Interviewer: The target is HPr, a phosphocarrier protein from Bacillales, and the binder is a nanobody.

Target sequence: MIRFTVEVTVSGGLHARPASVLVNLLNGYRSTAKMIYNNKQANGKSILSVMALGVKTGDELTFEIDGEDEKQAVADVRALFERNFAI

Starting binder: QVQLVETGGGLVQPGGSLRLSCTASGFTVSRYNMYWVRQAPGKGLEWLSEILPDNDEISYADSVKGRFTISRDNAKNTLYLQMNSLQPDDTAVYFCAKQQPYYGSPFGLLFYWGQGTQVTVSS

The predicted pose of the binder on its target:
């Protein structure tokens, strides 16, 4: 299990479009992905769960990724946030 | 080839109920995240409900929680949305959607969509 934090710089936070990109990425991995924000938790493989966190631009967001492919999943999530969800 | 066909829409009075069906071909519905999404006239997409393959985790948007129920019949490869206590604000085209994993197509096709079914709630 790997725990790490990212800064959310995408305008509008994790609304439907960036949420769907993140969830699609995580669903490509066998690892489970938990997201933690302001004492709330979300399943990173669920669009509705991710949007319900209410993540705002400028805030920090924590991930716990656990599974046999966790290292690659972590790398791809970090890259996604670093490129500000540019595809 | 992936195909999703929604049926069961129609005209219903306020307070009524409808059951939508989404029949899938080309994939097994129980193996993917499946969604119900609607678009009201002149509005954007509203994601209503989600069912995940493992553990059958189910989520609802606050606007429909308690009134709508998503379910899946794996033998028929069909997704359902039971809609109760319908209101005029529920008038929309309803789509089912299948998620496509990121590594398969990071551009263009994040979801496969059906053609939609019209639900009209009116006196």
């Amino acid at each position: 299990m790997i725990r790490f934090t990212v800064e959310v710089t995408v305008s509008g936070g994790l609304h439907a479009r960036p949420a769907s990109v993140l969830v699609n990425l995580l669903n490509g991995y066998r690892s489970t992905a938990k997201m933690i924000y302001n004492n709330k938790q979300a399943n990173g493989k669920s669009i509705l769960s991710v949007m319900a966190l209410g993540v705002k631009t400028g805030d920090e967001l924590t991930f716990e990724i656990d599974g046999e492919d966790e290292k690659q999943a972590v790398a791809d999530v970090r890259a996604l946030f670093e490129r500000n969800f540019a595809i | 080839q992936v195909q999703l066909v929604e049926t069961g829409g129609g005209l219903v009075q306020p307070g009524g109920s409808l059951r939508l069906s989404c029949t899938a071909s080309g994939f097994t519905v129980s193996r993917y995240n499946m969604y119900w999404v609607r678009q009201a006239p002149g509005k954007g997409l509203e994601w209503l409900s989600e069912i995940l393959p493992d553990n059958d985790e189910i989520s609802y948007a606050d606007s429909v929680k308690g009134r709508f129920t998503i379910s899946r019949d794996n033998a028929k490869n069909t997704l359902y949305l039971q809609m109760n206590s319908l209101q005029p604000d529920d008038t929309a085209v309803y789509f089912c959607a299948k998620q496509q994993p990121y590594y398969g197509s990071p551009f263009g096709l994040l979801f496969y969509w059906g053609q939609g079914t019209q639900v009209t709630v009116s006196s």

Where does the nanobody sit?

Designer: Across the target helix around N24 and the stretch from N43 to L48. Numbering runs sequentially along each chain, not by an antibody scheme. All structures and outcomes here are computed, not measured in experiments. Substitutions go into the working design, the best binder so far, and are kept only if the result improves on it.

Interviewer: In CDR2, E57 hydrogen-bonds to target N43. Any binding penalty from E57R?

Designer: Yes, a predicted penalty, and no reliable pose emerges. A longer, positive side chain may be a poor partner for target N43.

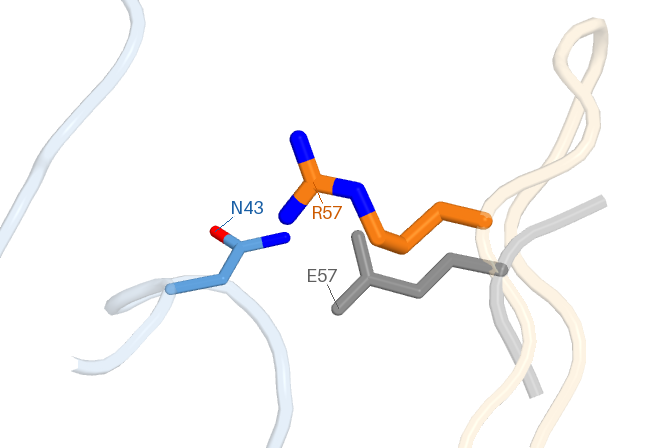
E57R near target N43, with the old side chain gray, the new one orange and target residues blue. Dashes in these pictures mark polar contacts in a single prediction; the text goes by what most predictions agree on, which may be fewer bonds.

Interviewer: E57 has that same bond, while P101 in CDR3 grazes target N24, N27 and G28. What happens to binding with E57D+P101N?

Designer: Predicted binding gets weaker, and the pose is uncertain. Aspartate may be too short, or the loop may need proline's stiffness.

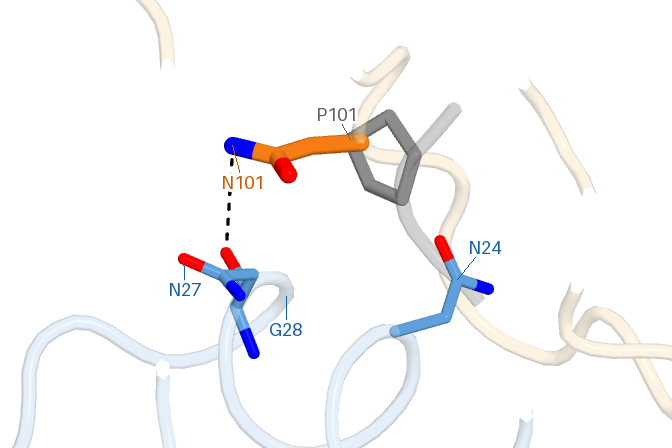
P101N beside target N24, N27 and G28.

Interviewer: Y35 in CDR1 rests on target I47, and L110 in CDR3 touches target N24 and bonds to it through its own backbone. Is binding gained or reduced with Y35W+L110P?

Designer: Reduced, in the prediction, with no dependable structure. Proline cannot donate a backbone hydrogen bond and tryptophan may crowd target I47, so either could be responsible.

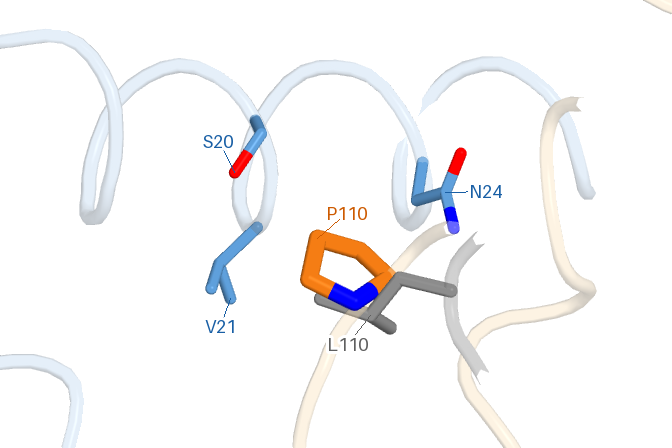
L110P beside target S20, V21 and N24.

Interviewer: In CDR3, the backbone of Q100 bonds to target N24, and Y103 lies against target G28. Any penalty from Q100R+Y103R?

Designer: None; it's a predicted bonus, and this becomes the working design. R100 keeps the backbone bond, while R103 just brushes target D76. Positive charge near that acid may help, but these contacts hardly explain the gain.

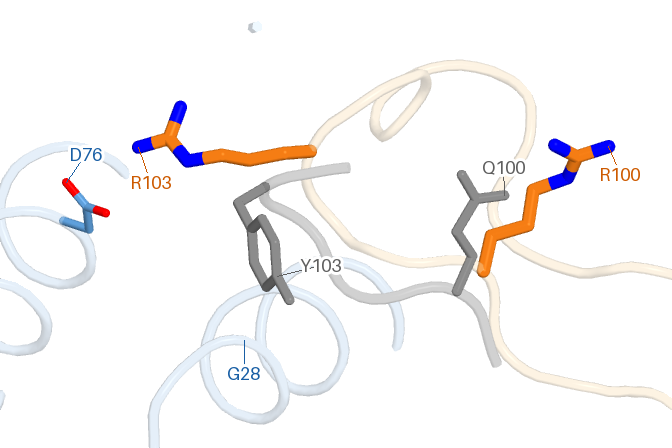
Q100R+Y103R with target G28 and D76.

Interviewer: R100 and L110 both bond to target N24 through their backbones, and L110 now sits against target S20 and V21. What happens if we go with R100L+L110T?

Designer: Modelled binding gets much weaker, with no trustworthy pose. Threonine may cover target V21 less well, though losing the arginine could also matter.

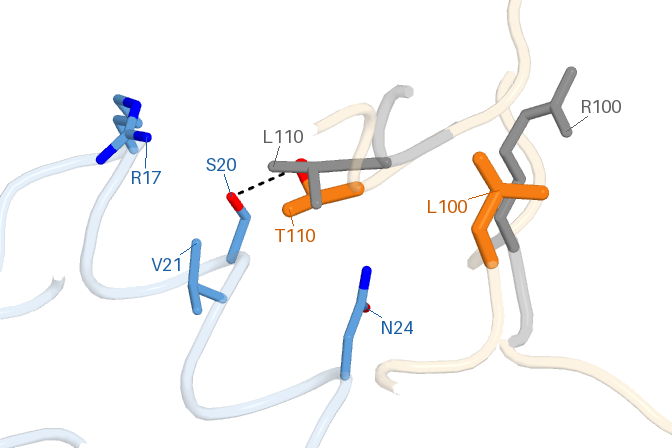
R100L+L110T with target R17, S20, V21 and N24.

Interviewer: E50 in CDR2 hydrogen-bonds to target S46 and the backbone of target I47 and L48, while R103 skims target D76. Is binding gained or reduced with E50Q+R103K?

Designer: Greatly reduced, by prediction, and the binder's placement is unclear. A carboxylate suits the backbone NH groups at the start of a helix, so neutral glutamine is my suspect, although it isn't tested alone.

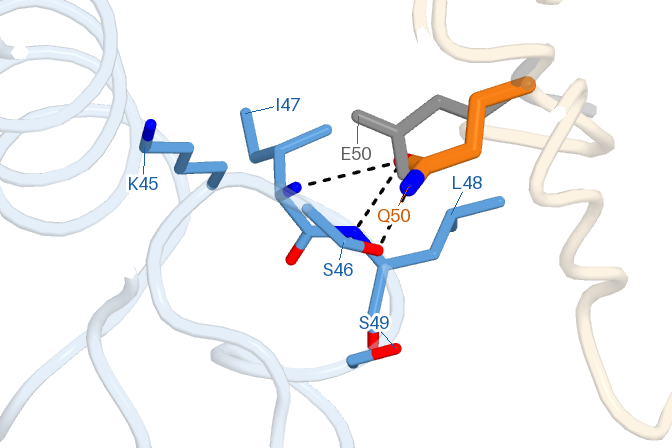
E50Q beside target residues K45 through S49.

Interviewer: Take E50 alone, with those bonds to target S46, I47 and L48. Any penalty from E50Y?

Designer: Yes, a large predicted penalty, without a credible pose. A bulky, neutral ring probably cannot reproduce the carboxylate's hydrogen bonds.

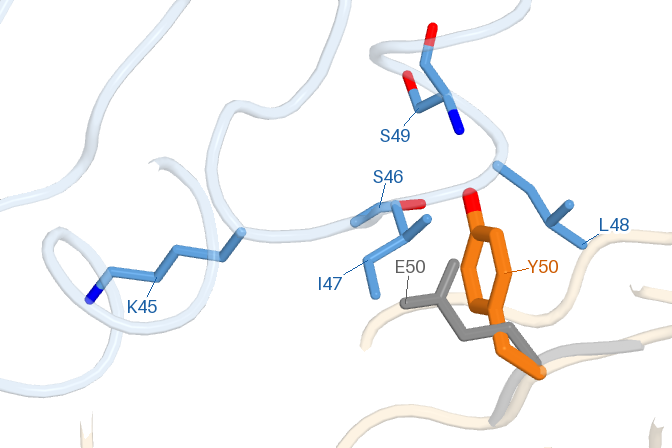
E50Y laid onto the earlier design's pose, beside target residues K45 through S49.

Interviewer: S59 in CDR2 touches target L48. In CDR3, Q99 bonds to target N24 and N27, and Y102 lies on target N24 and L25 and bonds to target R83. What happens with S59Q+Q99N+Y102W?

Designer: Predicted binding improves greatly, and all three enter the working design. Q59 still touches target L48, N99 only grazes its former partners, and W102 covers target V21, N24 and L25, bonding backbone to backbone with N24. P101 settles on target N27 and R103 bonds to target G28, though R100, F107 and F111 lose contacts. CDR3 may be seating better, but this design cannot say which substitution helps.

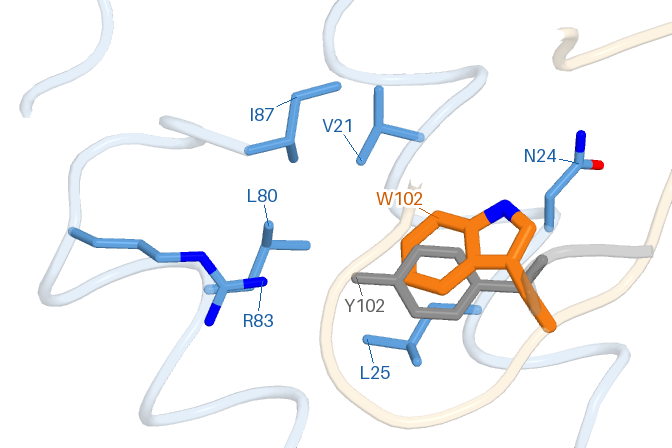
Y102W with target V21, N24, L25, L80, R83 and I87.

Interviewer: E50 still holds target S46 and the backbone of target I47 and L48. Is binding gained or reduced with E50T?

Designer: Sharply reduced in the model, with no reliable pose. Threonine is short and, like glutamine and tyrosine, uncharged, which suggests this spot wants glutamate's charge.

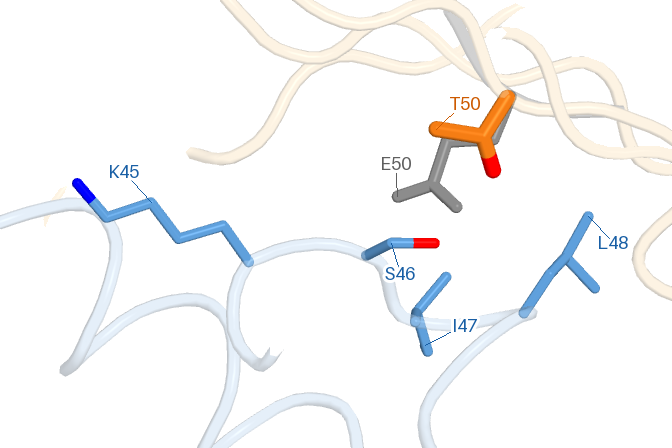
E50T laid onto the earlier design's pose, beside target residues K45 through L48.

Interviewer: N99 grazes target N24 and N27. R103 contacts target G28 and Y29 and forms a salt bridge with target D69, while L110 meets target V21 and N24. Any penalty from N99L+R103D+L110K?

Designer: Yes, a heavy one is predicted. L99 rests on target N27, but D103 and K110 have no lasting contacts, and W102 loses its backbone bond. Target D69 may repel the aspartate, and lysine may suit nonpolar target V21 poorly.

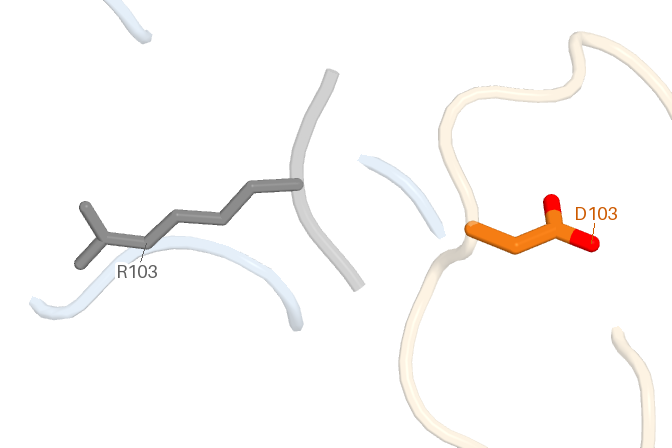
R103D, with the old binder laid onto the new pose and no target residue close enough to draw.

Interviewer: Along CDR3, R100 brushes target N24, the backbone of G104 bonds to target D76, and P106 leans on target I87. What happens with R100S+G104N+P106G?

Designer: Computed binding gets weaker. S100 still brushes target N24, but N104 loses the bond and G106 has no stable contact. The loop's shape may rely on a flexible glycine and a rigid proline where they were.

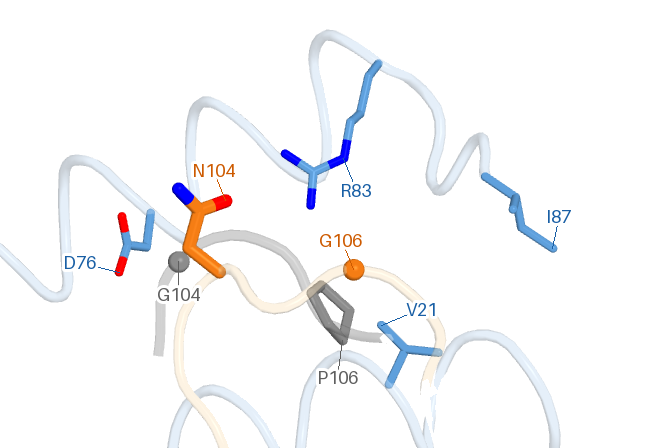
G104N+P106G with target V21, D76, R83 and I87.

Interviewer: W102 covers target V21, N24 and L25, and R103 engages target G28, Y29 and D69. Is binding gained or reduced with W102Y+R103Y?

Designer: Reduced, as modelled. Y102 covers the same residues and bonds to target R83, while Y103 moves to target L25 and D76. Those contacts may not repay the lost salt bridge and the contacts lost by P101, G104 and P106.

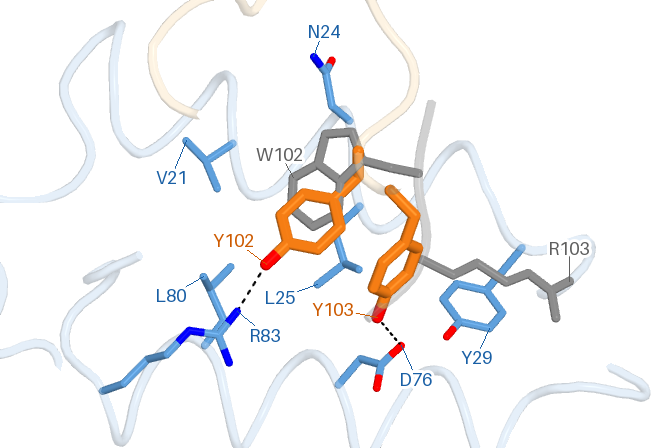
W102Y+R103Y with target V21, N24, L25, Y29, D76 and R83.

Interviewer: E57 bonds to target N43, and W102 and L110 both contact target V21 and N24. Any penalty from E57D+W102V+L110E?

Designer: Yes, a large computed penalty. D57 scarcely reaches target N43, and V102 keeps the backbone bond but loses the ring's packing. E110 retains leucine's contacts, though it puts a charge against target V21. Any of these could contribute.

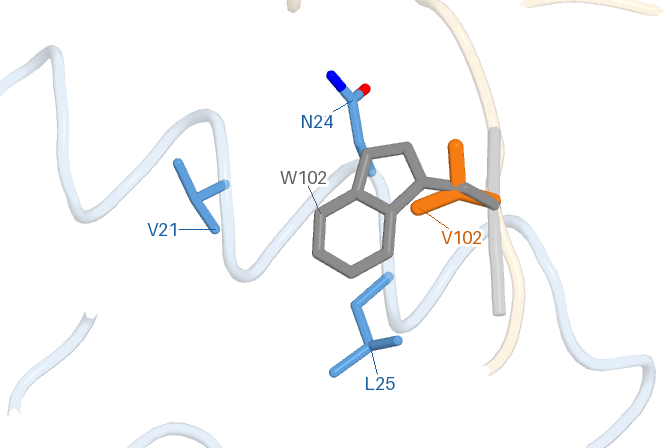
W102V beside target V21, N24 and L25.

Interviewer: With W102 lying across target V21, N24 and L25, what happens if we go with W102Y alone?

Designer: Predicted binding improves, making this the working design. Y102 keeps the packing and backbone bond, and adds a hydrogen bond to the backbone of target V21, plausibly through its hydroxyl. Q59 gains a bond to target S49, and P106 shifts from target I87 to V21. This points to R103Y as the liability in W102Y+R103Y, and suggests the earlier large gain comes from S59Q, Q99N or both.

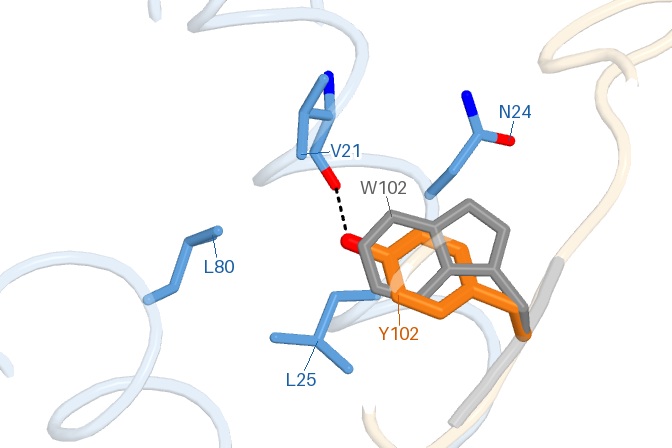
W102Y beside target V21, N24, L25 and L80.

Interviewer: In CDR1, N33 bonds to the backbone of target K45 and Y35 rests on target I47. R103 holds target G28, Y29 and D69. Is binding gained or reduced with N33R+Y35W+R103Y?

Designer: The prediction has it greatly reduced, with the pose unresolved. Tyrosine cannot form the salt bridge, and the larger CDR1 residues may crowd the interface.

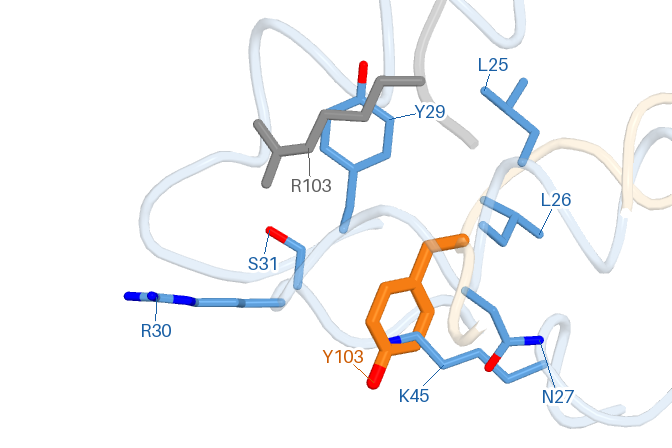
R103Y laid onto the earlier design's pose, near target L25, N27, Y29, R30 and K45.

Interviewer: N99 lightly touches target N24 and N27, and R103 has those same partners. Any penalty from N99L+R103Y?

Designer: Yes, a steep one is expected. L99 fits against target N24 and N27, but Y103 finds no steady partner, and Q59, P101 and framework W47 lose contacts. The extra packing apparently cannot make up for the arginine, and leucine may itself suit those polar neighbours poorly.

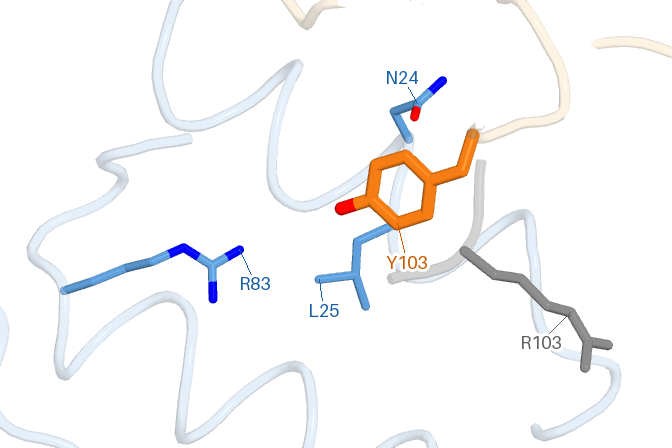
R103Y, with the old binder laid onto the new pose, near target N24, L25 and R83.

Interviewer: Starting again from N99 near target N24 and N27, and R103 paired with target D69, what happens with N99S+R103N?

Designer: Modelled binding gets far weaker. S99 just skims target N24, N103 has no lasting contact, and the bonds from Q59 to target S49 and Y102 to target V21 disappear. Asparagine probably lacks the reach and charge needed at 103, though serine may share the blame.

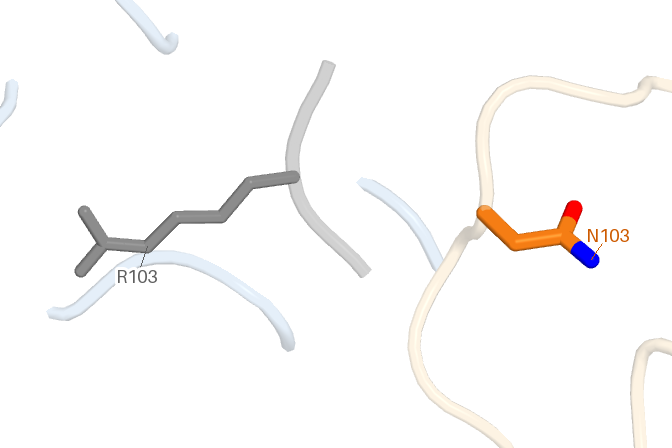
R103N, with the old binder laid onto the new pose and no target residue near enough to show.

Interviewer: E57 bonds to target N43, and Y102 spans target V21, N24 and L25. Is binding gained or reduced with E57D+Y102S?

Designer: Strongly reduced, by prediction. D57 loses its hydrogen bond, and S102 only grazes target N24, L25 and G28. Both side chains seem too small for their places, but their effects can't be separated.

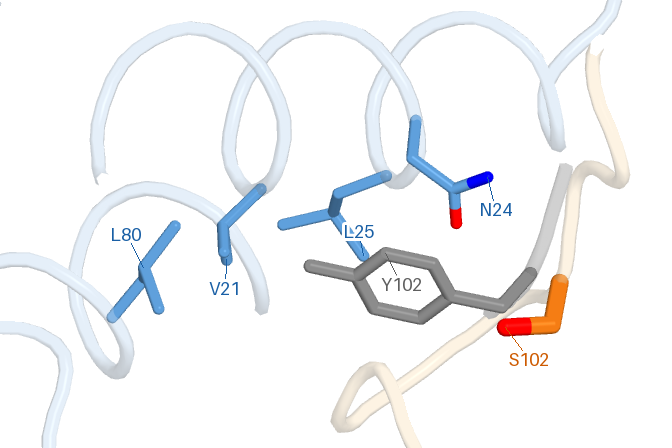
Y102S beside target V21, N24, L25 and L80.

Interviewer: Which design comes out best overall?

Designer: The one carrying S59Q+Q99N+Q100R+Y103R, with position 102 back at its original tyrosine. Its predicted binding is far better than the starting binder's, and its interface is modelled with confidence.

Final binder: QVQLVETGGGLVQPGGSLRLSCTASGFTVSRYNMYWVRQAPGKGLEWLSEILPDNDEIQYADSVKGRFTISRDNAKNTLYLQMNSLQPDDTAVYFCAKNRPYRGSPFGLLFYWGQGTQVTVSS

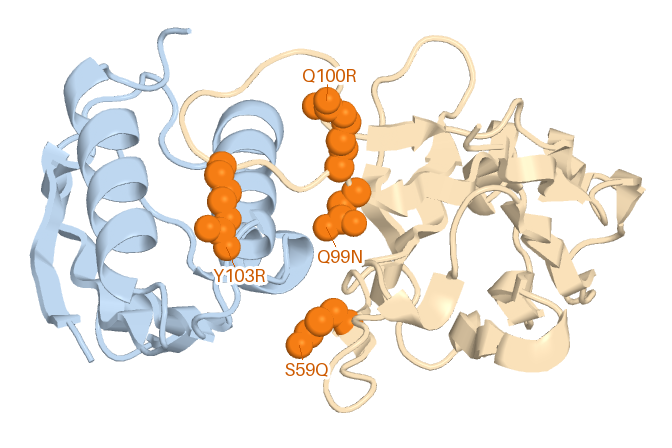
The whole final complex, with the target pale blue, the binder pale orange and the side chains that differ from the start as orange spheres.

Interviewer: So what does this target want from a binder?

Designer: The predictions favor glutamate at binder position 50, to meet target S46 and the backbone of target I47 and L48. They favor an aromatic ring at 102, tyrosine over tryptophan, across target V21, N24 and L25, and arginine at 103, reaching the backbone of target G28 and the charge of target D69. Binder Q59 and N99 are favored as a pair.

The remaining evidence comes from combined substitutions, so it is less certain. It favors keeping binder E57 within reach of target N43, N33 and Y35 against target K45 and I47, and nonpolar L110 on target V21, along with the CDR3 residues R100, P101, G104 and P106. On these predictions, avoid neutral residues at 50, arginine or aspartate at 57, small side chains at 102, extra bulk in CDR1, and giving up the arginine at 103.